Biochemist: The target is a MEDS domain-containing protein from Bacillaceae: MQGQGIHVFYYSDKVEDYIQNAVSYIMAGIEQGEYILFLENERIFPMIQKELEKTLTPKQIESVHFINNFDFYFWNGNFYPETILSKFSDIVTPLIEKDNSVRTWGHVEWGSQEEFEETLEKFEIEVDQMLKDIKVISVCAYNAERVSDDLKDKLMRYHDYFMTDEDVRLVKQ

The starting minibinder is: MSEETRRKIKALFRKYLGLDVDSEELRDDLLDGAREIARRQYDEGADFSDLAFDVFREIVKVIRAA

Backbone model:
């Protein structure tokens, strides 16, 4: 009866691969008739948009809803899970209620490494719980240079799939 | 607001805007300015160790403590 969402951890290393993977993700979503919520900075998103414009019409690109990831994750100066989840729900719920299919891509940003790691488990558990109630594909992209081995292991536990620049695989239960 | 936080705010506005700000109390325009500076630095690719992020985080801590 209820659909299940998909939660992907993207451990991103090379910006060129990141852009191509983001473009492929968006193009697949547009081909499936999906609305795309895309959370990225103002430096990288224009590069992605330029790639999309090579093959997509302006009408097709209108399905991509861009939000600056600083404004999404960091508006209050730190990573506050409840605020972030509320923003996510406020955007996604109206689209689903209008019978739209949605996928999301979030370039996750945080300030304090120590504070982020303490709140990360709560955030990712709550995201995973929310995704049980809605059918949304959600990629959470992390800059590998900012992700310690310990944090990487924690992130892998809270996602269905682990993605690198070259590969995507199911995380073992 | 702590003397250290006041010093950081003053340093931030001087460095990024060329303005000499001296306030004993946190005002909404100081918060808005700090957020805008931090957002601009983020969009330009600044390292998270940059003064802009440090000051913005400190201001938010003061607000949450109130």
């Amino acid at each position: 009866m209820q659909g299940q969402g998909i939660h992907v951890f993207y451990y991103s290393d090379k910006v060129e691969d990141y852009i191509q993977n983001a473009v492929s993700y968006i193009m697949a979503g547009i081909e499936q008739g999906e609305y795309i919520l895309f959370l990225e900075n103002e430096r990288i998103f224009p590069m992605i948009q330029k790639e999309l414009e090579k093959t997509l019409t302006p009408k097709q690109i209108e399905s991509v809803h861009f939000i600056n990831n600083f404004d999404f994750y960091f508006w209050n100066g730190n990573f506050y899970p409840e605020t972030i989840l509320s923003k996510f729900s406020d955007i996604v719920t109206p689209l689903i209620e209008k019978d739209n299919s949605v996928r999301t891509w979030g370039h996750v940003e945080w300030g304090s490494q120590e504070e982020f790691e303490e709140t990360l488990e709560k955030f990712e558990i709550e995201v995973d719980q929310m995704l049980k109630d809605i059918k949304v594909i959600s990629v959470c992209a992390y800059n590998a240079e900012r992700v310690s081995d310990d944090l990487k292991d924690k992130l892998m536990r809270y996602h269905d799939y682990f993605m690198t620049d070259e590969d995507v695989r199911l995380v073992k239960q | 607001m702590s003397e250290e936080t006041r010093r950081k705010i003053k340093a931030l506005f001087r460095k990024y805007l060329g303005l000499d700000v001296d306030s004993e109390e946190l005002r909404d325009d100081l918060l808005d300015g700090a957020r805008e500076i931090a957002r601009r630095q983020y969009d330009e690719g600044a390292d998270f160790s940059d003064l802009a992020f440090d000051v913005f985080r400190e201001i938010v801590k003061v607000i949450r403590a109130a």

Structural biologist: Every structure and binding outcome here is predicted rather than measured.

Biochemist: What does Asp43Glu/Phe48Arg/Arg64Asn do to the binder?

Structural biologist: Asp43 contacts the target's Glu42, Arg43 and Asn68, Phe48 its Glu109 and Arg146, and Arg64 its Tyr80. Predicted affinity falls sharply from the start. No reliable complex emerges, so I cannot single out a cause.

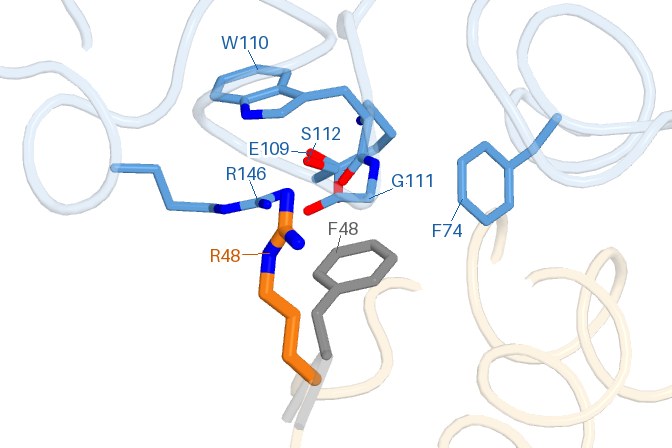
Phe48Arg near target Glu109 and Arg146, overlaid on the earlier pose, with the old side chain gray, the new orange and the target blue. Each close-up shows one of several predicted models, with close polar atoms joined by dashes; only those that persist from model to model count as bonds in the text.

Biochemist: What about Arg35Leu/Ala38Gly/Phe56Met?

Structural biologist: Arg35 lies against target Trp75 and hydrogen-bonds to its backbone. Ala38 and Phe56 meet target Phe70, with Phe56 also reaching Trp75 through Gly77. The design underperforms in silico, and its placement is uncertain. Leucine's side chain cannot hydrogen-bond, glycine loosens helices and methionine lacks a ring; any of these might matter.

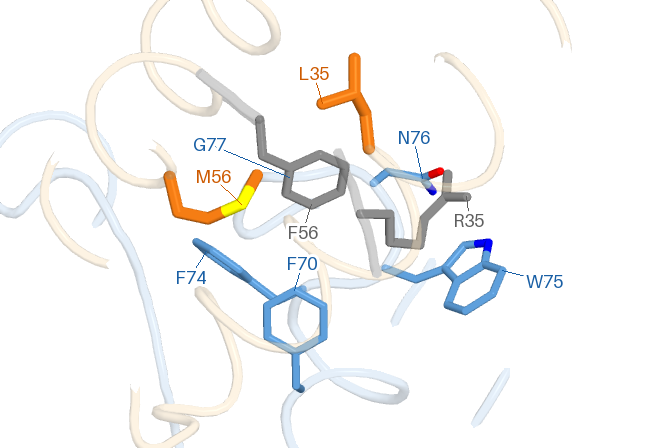
Phe56Met and Arg35Leu on the earlier pose, with target Phe70 and Trp75.

Biochemist: And Arg57Gln alone?

Structural biologist: Arg57 only grazes target Gly77 and Ser112. The change is expected to reduce affinity. There is no dependable bound arrangement, and such light contacts hardly explain the loss.

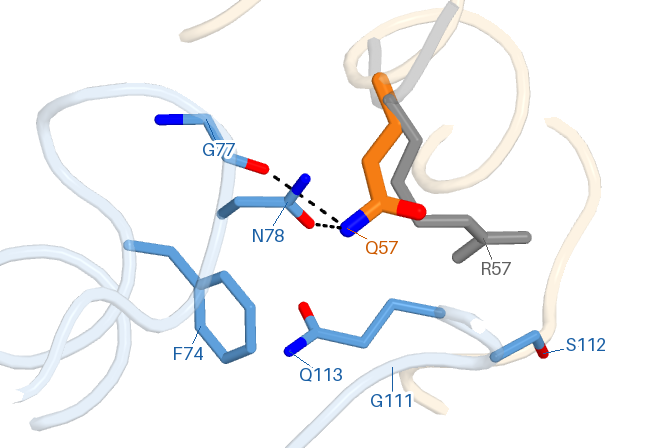
Arg57Gln with target Phe74, Gly77 and Ser112.

Biochemist: How does Gln41Lys/Ala46Pro fare?

Structural biologist: Neither Gln41, in helix 2, nor Ala46, in the following loop, holds a lasting target contact. Predicted affinity rises sharply, making this the running best. Pro46 brushes target Arg43. Binder Asp50 gains contact with target Gly111 and a salt bridge to Arg146, binder Phe53 meets target Phe70, and binder Phe48 loses its contacts. Proline may stiffen the loop and reposition helix 3, though Lys41 could contribute too.

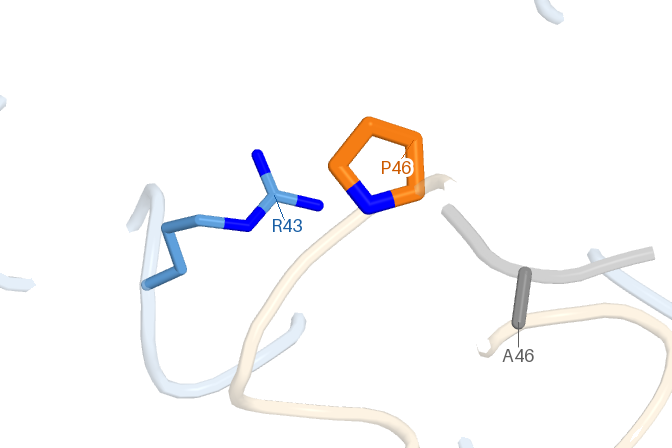
Ala46Pro beside target Arg43, with the old binder overlaid on the new pose.

Biochemist: What happens on adding Ala52Lys/Asp54Ala?

Structural biologist: Ala52 skims target Phe70, while Asp54 hydrogen-bonds to the backbone and side chain of target Ser112. The predicted effect is strongly negative, with no convincing complex. Alanine cannot keep those bonds, and lysine may crowd a charge against an aromatic surface.

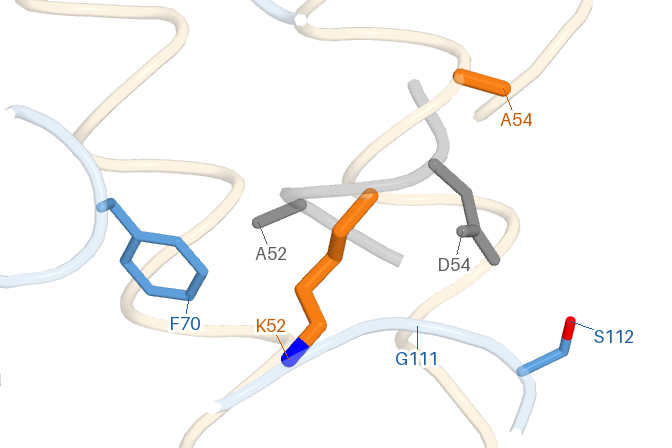
Asp54Ala and Ala52Lys with target Phe70, Gly111 and Ser112.

Biochemist: And Leu51Ala?

Structural biologist: Leu51, in helix 3, makes no consistent contact with the target. This design outperforms the running best in silico and replaces it. Ala51 has no regular partner either, so contacts leave the gain unexplained; alanine's preference for helices might help.

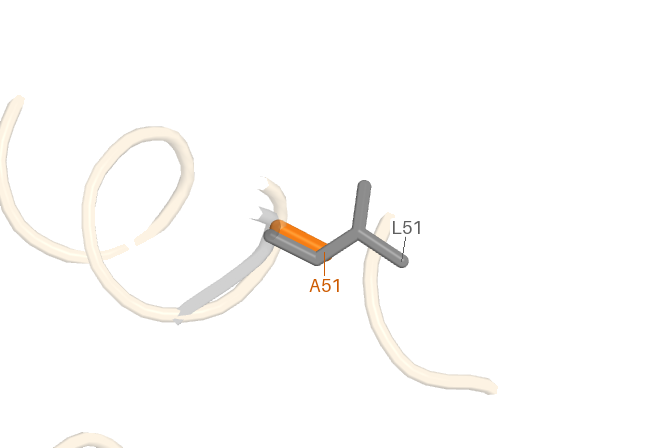
Leu51Ala, with no target residue close enough to draw.

Biochemist: What comes of Lys10Arg/Ser23Pro/Val55Ala?

Structural biologist: These sit in helix 1, a loop and helix 3, respectively, none steadily touching the target. Predicted affinity falls steeply. The binding geometry is unresolved, and an effect on the binder's own fold is only a guess.

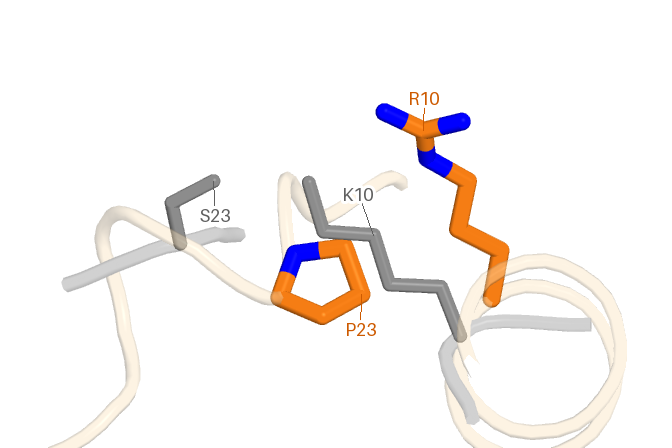
Lys10Arg and Ser23Pro, with no target residue nearby.

Biochemist: And just Ser23Pro/Val55Ala?

Structural biologist: Again, neither original residue has a stable target partner. The pair also underperforms heavily in silico, without a credible complex, so the loss does not require Lys10Arg. Proline might distort this loop, or alanine might weaken internal packing.

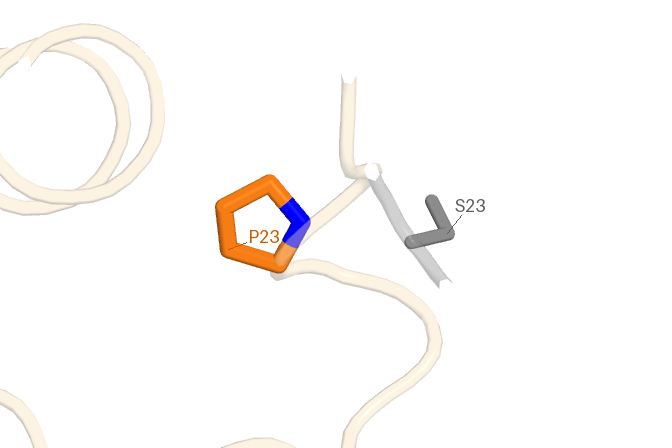
Ser23Pro on the earlier pose, with no target residue in range.

Biochemist: What does Glu44Ser do?

Structural biologist: Glu44, late in helix 2, lightly touches target Arg43. The change is expected to reduce affinity greatly, and the binder finds no clear placement. Losing a negative charge near that arginine could matter, though the contact is marginal.

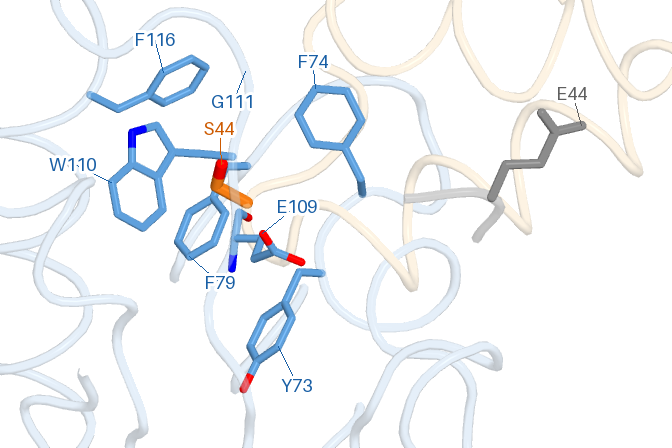
Glu44Ser on the earlier pose, with target Phe74, Glu109 and Trp110.

Biochemist: How about Arg35Tyr/Asp43His/Phe53Ile?

Structural biologist: Arg35 holds target Trp75, and Asp43 hydrogen-bonds to the target's Asn68 and Glu42 backbone. Phe53 nestles among target Phe70, Phe74, Glu109, Trp110 and Gly111. The predicted effect is strongly negative. New contacts cannot be trusted, but isoleucine may underfill that site, while the other changes may break hydrogen bonds.

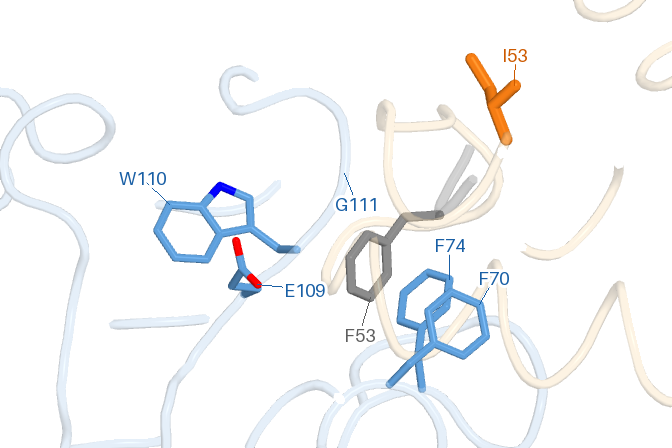
Phe53Ile on the earlier pose, with target Phe70, Phe74 and Trp110.

Biochemist: And Phe48Leu?

Structural biologist: In the running best, this loop residue no longer keeps a target contact. Predicted affinity falls a long way, leaving no well-defined complex. Interface contacts do not account for it; perhaps the ring braces the binder's turn between helices.

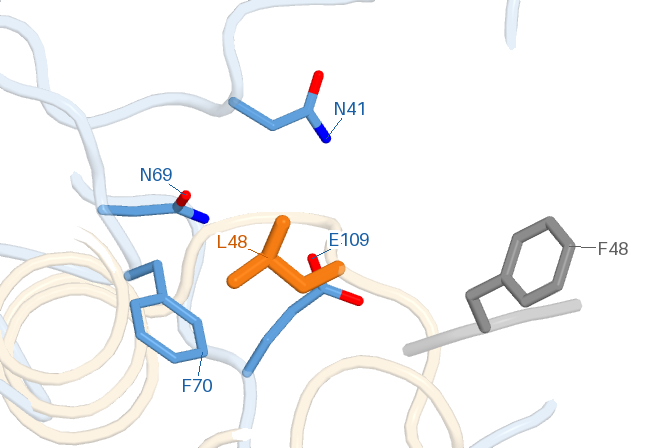
Phe48Leu on the earlier pose, with target Asn41, Asn69, Phe70 and Glu109.

Biochemist: What about Glu44Phe/Phe56Tyr?

Structural biologist: Glu44 grazes target Arg43, and Phe56 rests on target Phe70, Phe74, Trp75 and Gly77. The design underperforms badly in silico, with its position undetermined. Tyrosine's hydroxyl may suit this largely nonpolar patch poorly, but losing Glu44 could suffice.

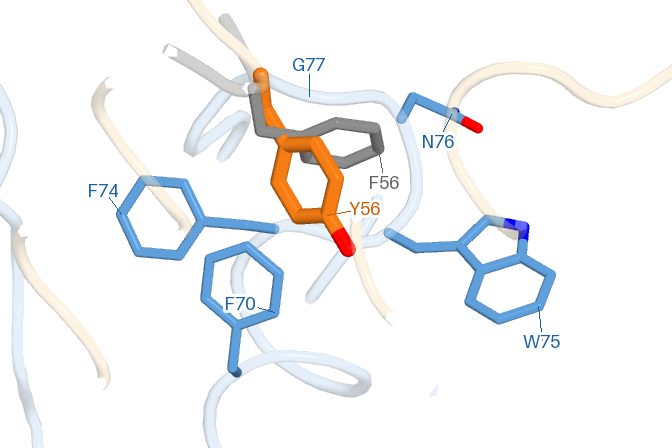
Phe56Tyr with target Phe70, Phe74 and Trp75.

Biochemist: And Glu44Asn/Phe56Tyr?

Structural biologist: The same original contacts are involved. Once more the predicted effect is strongly negative, without a reliable complex. Serine, phenylalanine and asparagine all remove the charge at binder position 44, suggesting a shared cause and leaving tyrosine's own effect unknown.

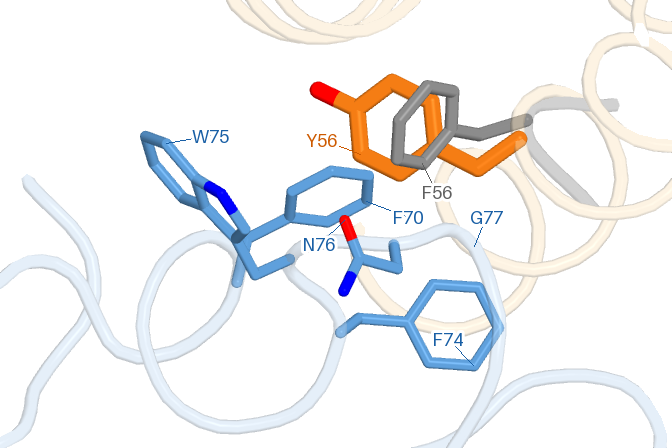
Phe56Tyr on the earlier pose, with target Phe70, Phe74 and Trp75.

Biochemist: How does Gly33Ala do?

Structural biologist: Gly33 lies in helix 2 without a persistent target contact. Predicted affinity falls sharply, and no bound arrangement is convincing. Contacts offer no explanation. Alanine usually favors helices, but its methyl might not fit within the binder here.

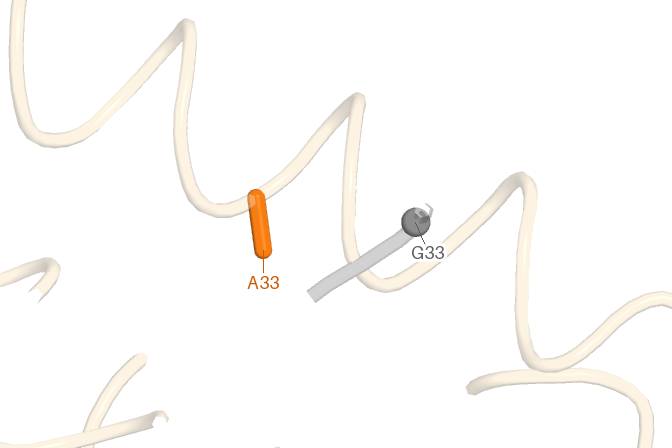
Gly33Ala on the earlier pose, with no target residue nearby.

Biochemist: What happens with Asp54Asn/Phe56Met?

Structural biologist: Asp54 hydrogen-bonds to target Ser112, and Phe56 covers the target's aromatic patch. The pair is expected to reduce affinity. Asn54 still bonds to Ser112 but loses its backbone, while Met56 keeps target Phe70, Phe74 and Gly77 but loses Trp75. Binder Leu31, Ala52 and Arg57 gain contacts with target Asn76, Phe70 and Asn78, respectively, and binder Val60 leaves Asn76. The losses seem to outweigh the gains, though neither change is isolated.

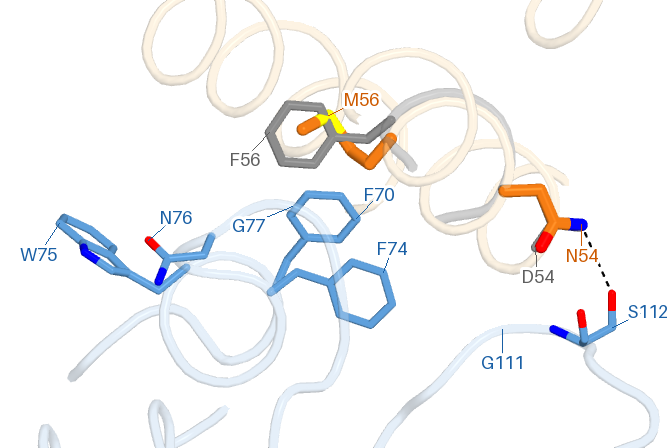
Phe56Met and Asp54Asn with target Phe70, Trp75 and Ser112.

Biochemist: And Leu30Pro/Asp50Tyr/Val55Ala?

Structural biologist: Asp50 touches target Gly111 and forms a salt bridge with Arg146; Leu30, in helix 2, and Val55 have no regular target partners. Predicted affinity rises, and this becomes the running best. Tyr50 lies against target Ser112 and Arg146, binder Phe56 regains target Asn76, and Pro30 and Ala55 make no lasting target contacts. A ring against arginine may compensate for the salt bridge, but the credit cannot be assigned. Val55Ala is tolerated in this company, which casts suspicion on Ser23Pro in the earlier losses.

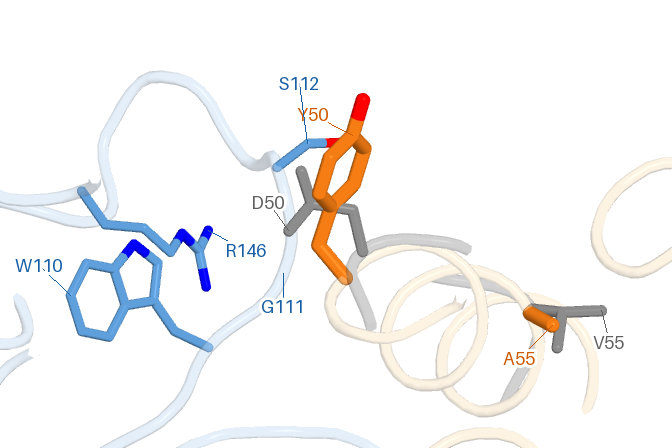
Asp50Tyr and Val55Ala with target Gly111, Ser112 and Arg146.

Biochemist: Which design is best overall?

Structural biologist: That one, carrying Leu30Pro/Gln41Lys/Ala46Pro/Asp50Tyr/Leu51Ala/Val55Ala. It far outperforms the start in silico, with a confidently predicted interface: MSEETRRKIKALFRKYLGLDVDSEELRDDPLDGAREIARRKYDEGPDFSYAAFDAFREIVKVIRAA

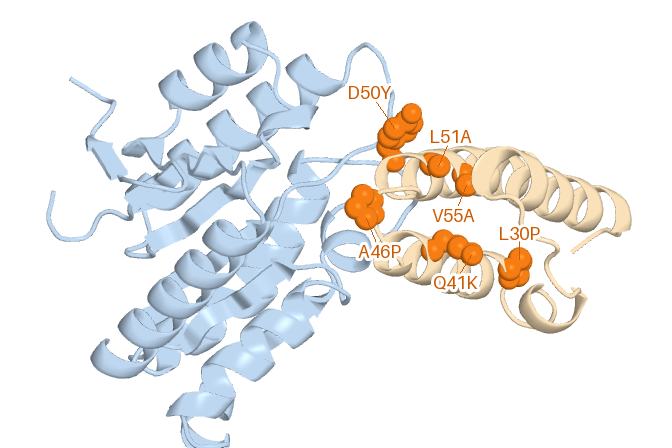
The final complex, with the target pale blue, the binder pale orange and the changed side chains as orange spheres.

Biochemist: What does this target want from a binder?

Structural biologist: The predictions favor nonpolar coverage of target Phe70, Phe74 and Trp75 by helices 2 and 3. The binder gathers aromatic Tyr42, Phe53 and Phe56 and small Ala38 around that patch, with Val60 alongside. Polar side chains secure the edges: Arg35 bonds to the backbone of target Trp75, Arg39 pairs with target Asp71, Asp43 bonds to target Asn68, and Asp54 to target Ser112. These preferences rest on modelled contacts and, for some, combined changes.

The favored binder also has Pro46 by target Arg43 and Tyr50 by target Arg146, each introduced with other changes, plus Ala51, which helps alone. The predictions argue against Gly33Ala, Glu44Ser, Phe48Leu and Arg57Gln individually, and less directly against Ser23Pro or replacing Arg35, Asp43, Phe53, Asp54 or Phe56. They also caution against treating a binder residue as free to change merely because it makes little contact with the target.